# Fitting a nanobody to a phage tail assembly protein

A tyrosine on a helix is the only aromatic residue in this site on a phage tail assembly protein from Rhodopseudomonas. All structures and affinity changes here are computed predictions, and they may be mistaken.

Target: MAEFTRDPDGSRTRMLIKPIEGHGETVIKAIRLRPPRYRDILANGDPTQLIVMDGAALPQTDMGTVGKYIAALSLDAAGGDKVDPGLLEQLDYRDALALTDAVADFFSAASRSATPPPTN

Starting nanobody: EVQLQASGGGLVQAGGSLRLSCAASGSSFTIFFSAWYRQSPGKERELVAKSFFGLTSSADSVKGRFTISNDAAKNTVDLQMNSLKPEDTAVYYCNAVLTPLGTRPSDAEEVWGQGTQVTVSS

A model of the two together, with the target as the first chain:
Amino acid sequence: MAEFTRDPDGSRTRMLIKPIEGHGETVIKAIRLRPPRYRDILANGDPTQLIVMDGAALPQTDMGTVGKYIAALSLDAAGGDKVDPGLLEQLDYRDALALTDAVADFFSAASRSATPPPTN
Amino acid sequence: EVQLQASGGGLVQAGGSLRLSCAASGSSFTIFFSAWYRQSPGKERELVAKSFFGLTSSADSVKGRFTISNDAAKNTVDLQMNSLKPEDTAVYYCNAVLTPLGTRPSDAEEVWGQGTQVTVSS
């Protein structure tokens, strides 16, 4: 199953397994991550680091950096309103992992596939 | 084969402090999310504190007294418990969502540690 969708505007949208409560008794059923801007990248850097282990470079996700992106990029998909970062503590861990994948997807070669790689 | 090992429990007087620690055994891991739960006899297991995207929170019953933190140098998840009360007497369990280094976040799985007893005397 897809963890998230890639939207036409470059956003990534996750339909939540467990909806979260918004302000004023609203319910957030889906989170849309807007694409990061240059300012976001300057402030936060790349969420993935390479660690050398036995001569091989292995990716490691920096969850502090991912959290900063999720806080900066999250919108309520229904209305486009920014999600108060404090509300994100309600996320089911599977939804949180999907959003983590979506953040990483912004920085992968595959996510730049508005020009997909050759398929030979 | 991945096991979480909780330690630091014991007997302490009311008003005292304890620090619980939870470590993943085996290879190096990325810990995505972590939490501490507790269970008193005859009661359901309850969430005490969690760490989520580097943000922490605590249950209302322990707010201001218990703090969850990560120790990056030791790759552990710790629970600092201050101003302990007899009502805090319980078995404490750590819980984490983690995966070996070099794997994707979506490959992560939830793992539970064995409990550690905390007993707070009057």

Numbering is sequential along each chain. Initially, the binder's CDR1 and CDR2 cover a largely hydrophobic target surface including Met63, Ile70, Tyr93, Ala96 and Leu97, while CDR3 extends to target Gln60 and Asp101. Each step makes replacements in the current lead, the best binder so far, and only improvements carry forward.

## Step 1

Changing Phe52 to Val and Thr56 to Ser in CDR2, with Ser106 to Asp in CDR3, is expected to reduce affinity. The smaller Val52 keeps target Glu89 but loses Leu91 and Ala96. Asp106 gives up serine's hydrogen bonds to target Asp101, and either loss could contribute.

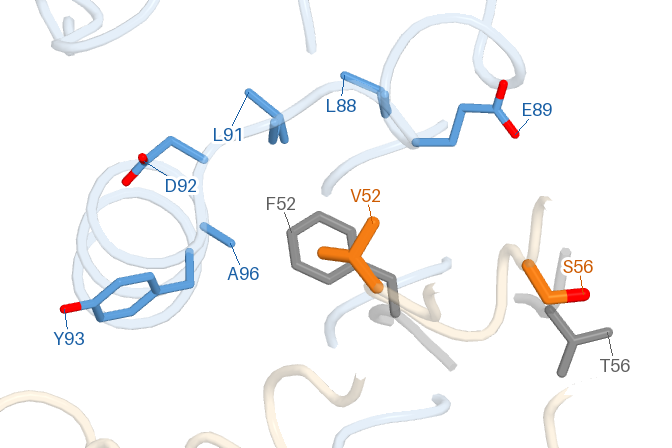
Phe52 to Val and Thr56 to Ser near target Glu89, Leu91 and Ala96, with old side chains gray, new ones orange and target residues blue. Here and below, any dashes link polar atoms that lie close in one sampled model; only those that persist from model to model count as bonds in the text.

## Step 2

Val97 to Phe in CDR3 is expected to leave affinity about the same. Both side chains rest against target Tyr93 and Leu97, so the ring fits but finds no new partner.

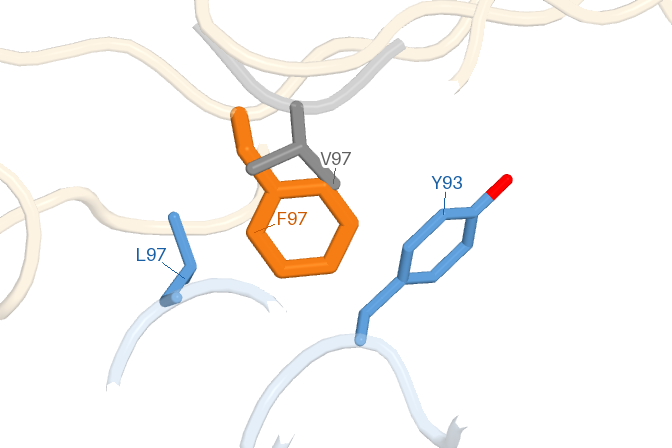
Val97 to Phe beside target Tyr93 and Leu97.

## Step 3

Phe33 to Leu in CDR1 and Phe53 to Thr in CDR2 are together expected to reduce affinity sharply. The complex cannot be modelled reliably. In the lead, Phe33 covers target Met63, Tyr93, Ala96 and Leu97, while Phe53 spans Met63, Val66, Gly67, Ile70 and Ala96. Shrinking both probably removes too much hydrophobic surface.

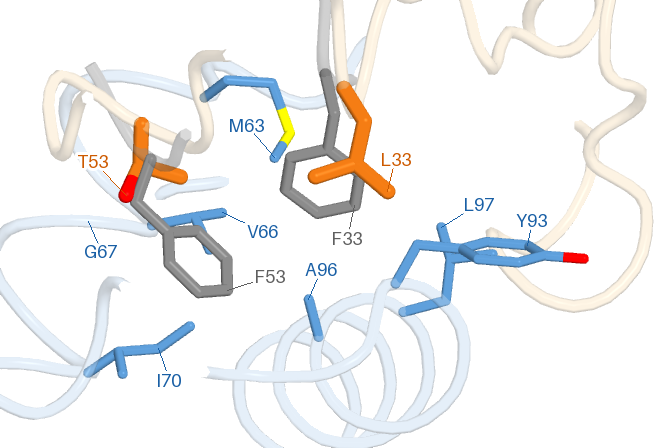
Phe53 to Thr and Phe33 to Leu near target Met63, Ile70 and Tyr93.

## Step 4

Thr30 to Gln in CDR1 is expected to enhance affinity, giving a new lead. Threonine only grazes target Gln60 and Thr61; the longer glutamine lies against both and hydrogen-bonds to Thr61's backbone. This apparently outweighs losing the backbone bond between binder Gly102 and target Pro59.

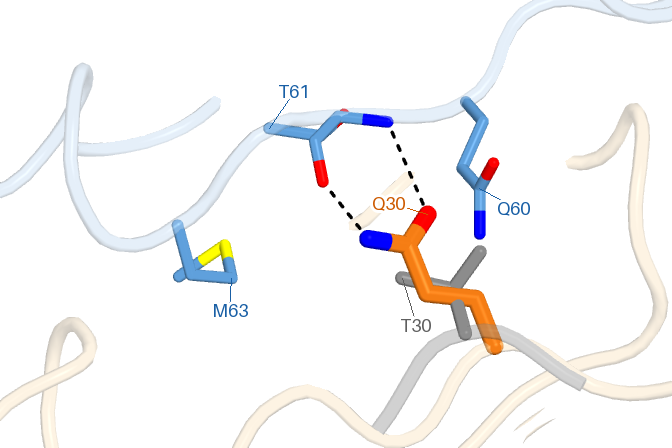
Thr30 to Gln beside target Gln60 and Thr61.

## Step 5

With Pro105 to Lys and Glu110 to Val in CDR3, a large drop in affinity is expected. No dependable binding geometry emerges. The lead's proline meets target Thr100 and Asp101, and its glutamate meets Tyr93; which replacement matters is unresolved.

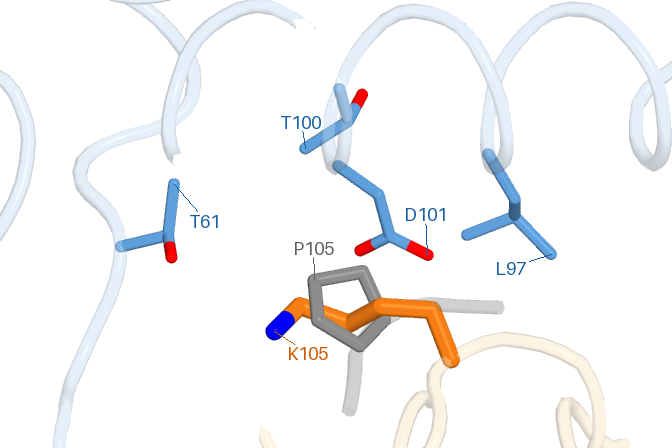
Pro105 to Lys near target Thr100 and Asp101.

## Step 6

Ser106 to Val in CDR3 makes little difference to expected affinity. Serine's hydrogen bonds to target Asp101 disappear, but valine nestles against target Glu3, Ala98 and Asp101. Binder Arg104 also gains a salt bridge to Asp101, so the changes may cancel.

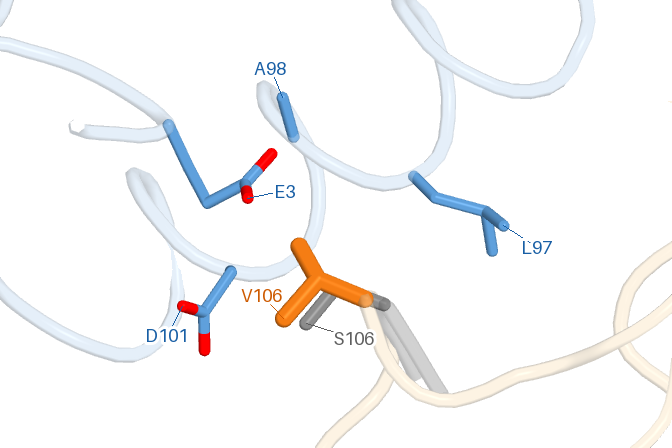
Ser106 to Val among target Glu3, Ala98 and Asp101.

## Step 7

Phe33 to Trp in CDR1, alongside Leu101 to Lys in CDR3, is expected to reduce affinity. Tryptophan gains target Asp92 but loses Met63 and Leu97, suggesting that the larger ring sits differently. Lysine keeps target Gln60 but loses Ile51.

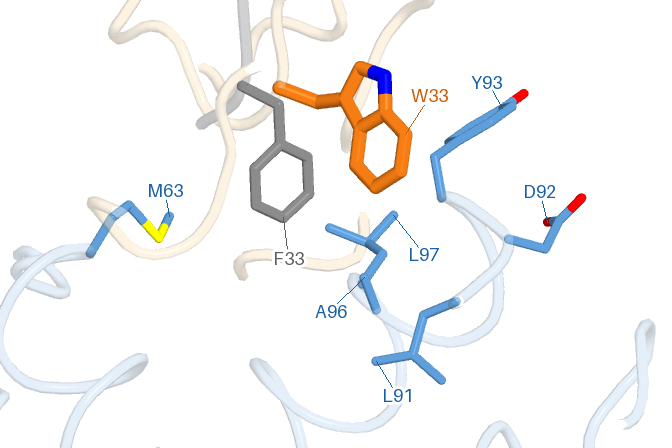
Phe33 to Trp near target Met63, Asp92, Tyr93 and Leu97.

## Step 8

Ser28 to Gln, Gly54 to Asp and Leu101 to Met, one in each CDR, lower expected affinity. Met101 retains target Ile51 and Gln60, Gln28 still only brushes target Met53, and Asp54 loses glycine's faint touch on target Met63 and Gly64. The cost may be indirect, since binder Phe33 loses target Met63 and Leu97.

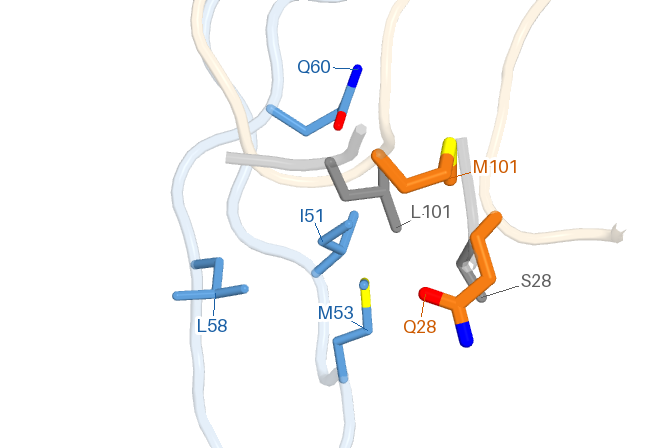
Leu101 to Met and Ser28 to Gln near target Ile51, Met53 and Gln60.

## Step 9

Ser106 to Asp alone, in CDR3, is expected to reduce affinity greatly. Serine's contacts with target Glu3 and Asp101 vanish, leaving a glancing touch on Met1. Because valine is tolerated here, repulsion between acidic side chains is a likelier cause than lost hydrogen bonds. Binder Arg104's new salt bridge to target Asp101 does not compensate.

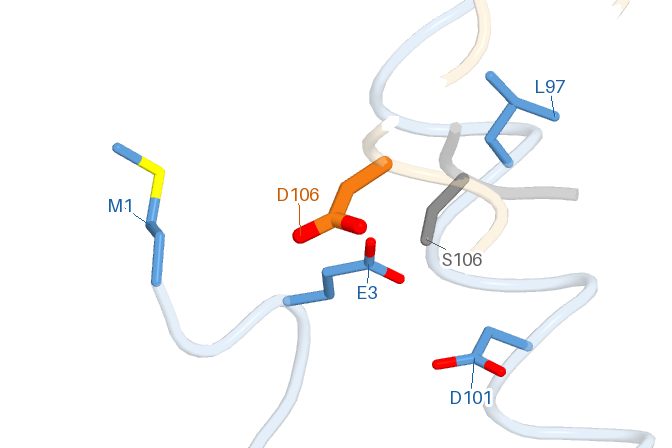
Ser106 to Asp near target Met1, Glu3 and Asp101.

## Step 10

Expected affinity falls steeply with Phe53 to Ser in CDR2 and Ser106 to Tyr in CDR3. Ser53 trades broad hydrophobic contact for a hydrogen bond to the backbone of target Met63. Tyr106 leaves target Glu3 and Asp101 for Met1, and the nanobody settles in a different position.

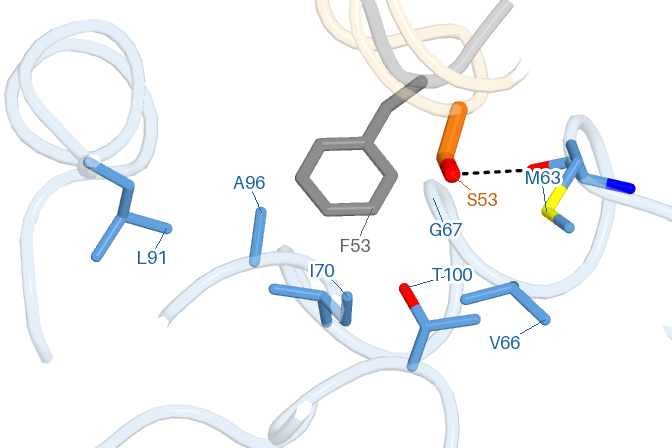
Phe53 to Ser near target Met63, Val66 and Ile70.

## Step 11

Gly102 to Asn, Arg104 to Val and Pro105 to Gly, all in CDR3, are expected to reduce affinity substantially. Val104 gains contact with target Thr61 and Ala104, and Gly105 forms a backbone hydrogen bond to target Asp101. However, proline's contact with target Thr100 goes, and binder Phe33 loses target Met63 and Ala96. A looser loop may be responsible.

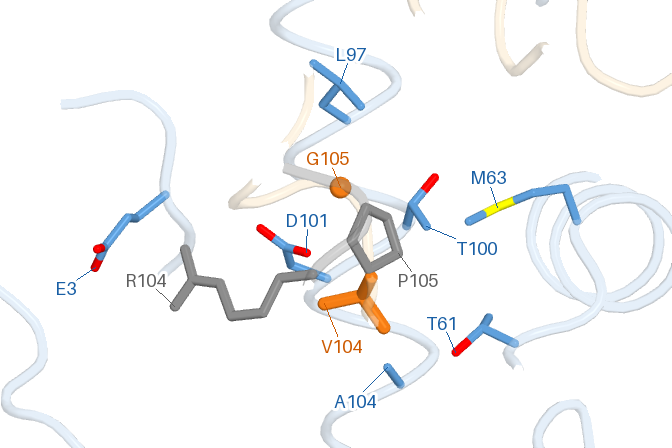
Pro105 to Gly and Arg104 to Val near target Thr61, Thr100 and Asp101.

## Step 12

Pairing Phe53 to Tyr in CDR2 with Ser106 to Ala in CDR3 brings a large expected loss of affinity. Tyrosine keeps most of the ring's partners but loses target Ala96, perhaps because its hydroxyl suits this nonpolar patch poorly. Alanine keeps target Glu3 but loses the bonds to Asp101.

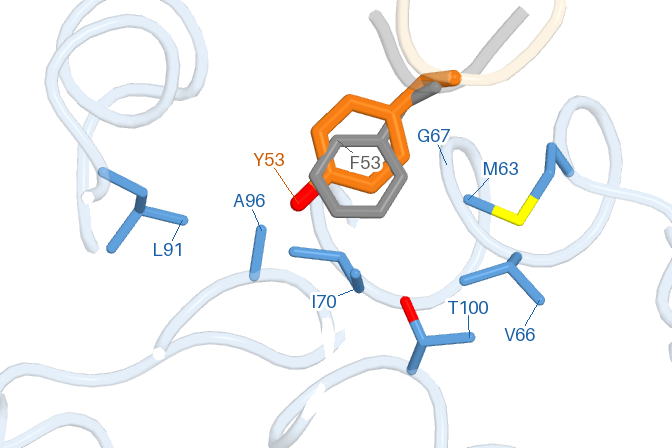
Phe53 to Tyr near target Met63, Ile70 and Ala96.

## Step 13

Phe33 to Thr in CDR1, Gly54 to Ser in CDR2 and Glu110 to Asp in CDR3 are expected to reduce affinity severely. The binder's placement becomes uncertain. Both Phe33 and Glu110 contact target Tyr93 in the lead, and their shorter substitutes may leave it uncovered.

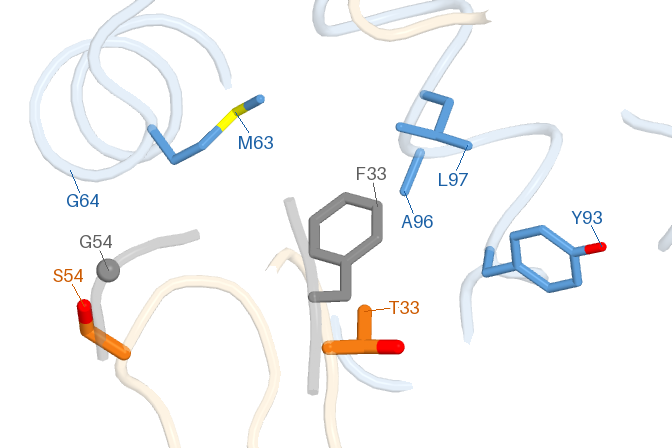
Phe33 to Thr and Gly54 to Ser near target Met63, Gly64 and Tyr93.

## Step 14

Phe33 to Leu in CDR1 plus Leu101 to Gly in CDR3 causes a steep fall in expected affinity. Again, no trustworthy complex is predicted. Glycine removes the side chain that meets target Ile51 and Gln60, while leucine may underfill the ring's place between target Met63 and Tyr93.

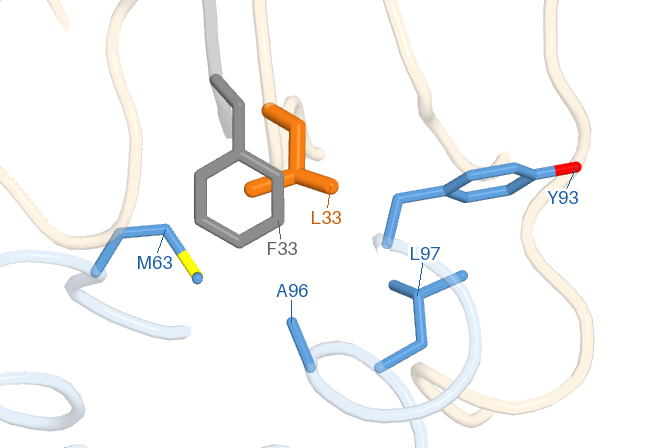
Phe33 to Leu among target Met63, Tyr93, Ala96 and Leu97.

## Step 15

Phe32 to Leu in CDR1 with Pro105 to Ala in CDR3 is expected to enhance affinity, and both join the lead. Leu32 keeps target Met63 but releases Leu97, which Ala105 now touches along with Thr100. Unlike proline, alanine has a backbone NH, and its backbone hydrogen-bonds to target Asp101. Gly105 makes such a bond too in step 11, so the bond alone guarantees no gain.

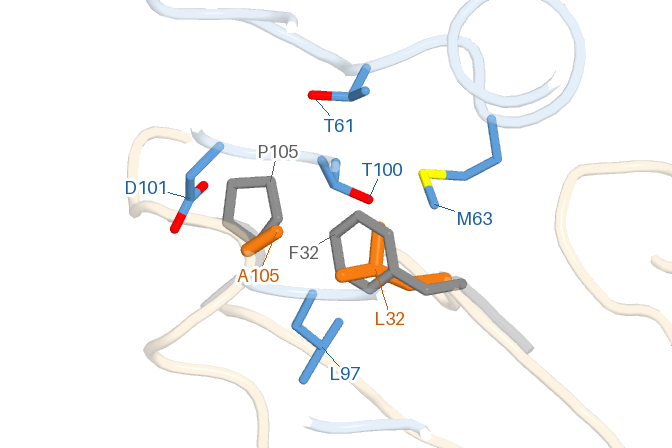
Pro105 to Ala and Phe32 to Leu near target Met63, Leu97 and Asp101.

## Step 16

Phe53 to Leu and Thr56 to Leu in CDR2, with Leu101 to Arg in CDR3, raise expected affinity and all enter the lead. Leu53 retains only target Ile70 and Ala96, and position 56 still has no lasting partner. Arg101 keeps leucine's current contact with target Leu58 and adds hydrogen bonds to Gln60 and the Pro59 backbone. These plausibly help, though no replacement is tested alone.

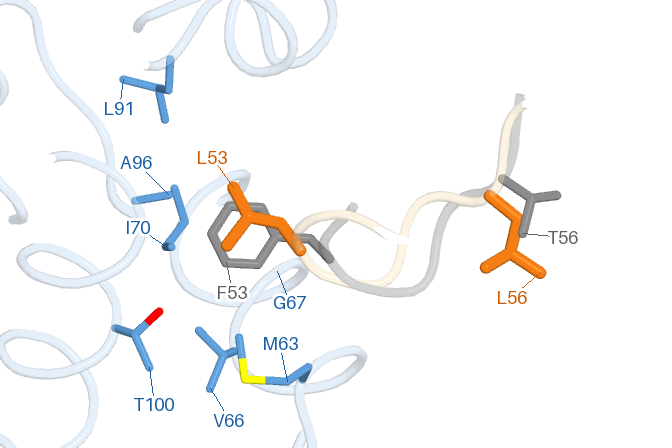
Phe53 to Leu and Thr56 to Leu, with target Met63, Ile70 and Ala96.

## Step 17

Leu53 to Val in CDR2, with Arg101 to Tyr and Ser106 to Val in CDR3, is expected to reduce affinity sharply. Val53 loses target Ala96, and Tyr101 touches target Met53 and Gln60 without arginine's hydrogen bonds. Val106 keeps a backbone bond to target Asp101 and is neutral in step 6, which points toward the other replacements.

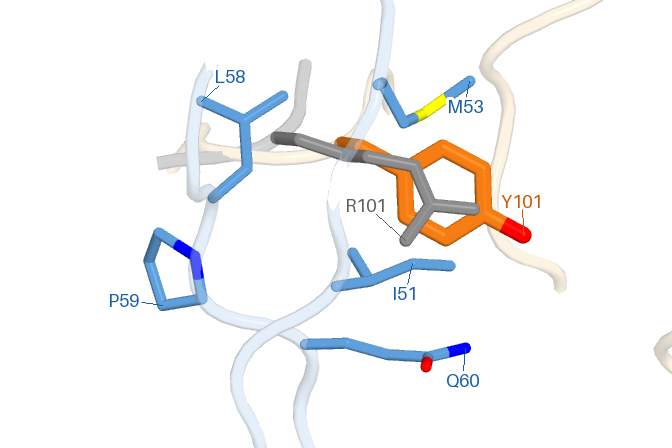
Arg101 to Tyr near target Met53, Pro59 and Gln60.

## What this target wants

The best design comes from step 16 and carries Gln30, Leu32, Leu53, Leu56, Arg101 and Ala105. Its interface is modelled with confidence, and its predicted affinity is far above the starting design's.

Final nanobody: EVQLQASGGGLVQAGGSLRLSCAASGSSFQILFSAWYRQSPGKERELVAKSFLGLLSSADSVKGRFTISNDAAKNTVDLQMNSLKPEDTAVYYCNAVLTPRGTRASDAEEVWGQGTQVTVSS

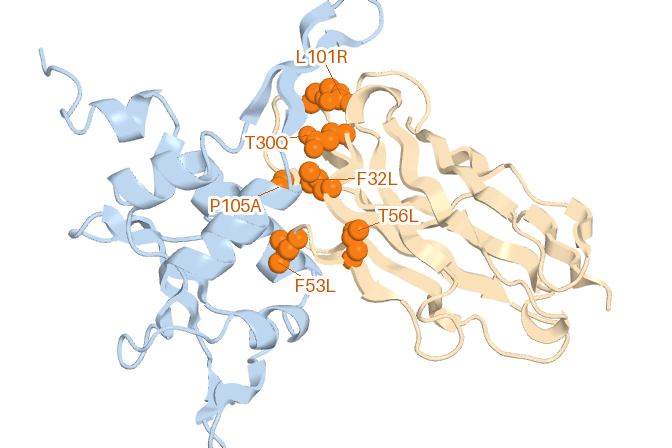
The final complex, with the target pale blue, the binder pale orange and changed side chains as orange spheres.

The predictions favor a hydrophobic center, with binder Phe33 over target Met63, Tyr93, Ala96 and Leu97. Every design replacing that ring fares worse, although always with other changes. Binder Phe52, Leu32 and Val97 surround it, and position 53 suits leucine or phenylalanine reaching target Ile70 and Ala96.

Along the target strand from Pro59 to Thr61, the predictions favor long hydrogen-bond donors, namely binder Gln30 and Arg101. Near target Asp101, they favor compact, uncharged side chains: alanine at binder position 105 and serine or valine at 106. The clearest thing to avoid is aspartate at 106, between target Glu3 and Asp101. Small or polar residues at binder positions 33 and 53 also look unfavorable.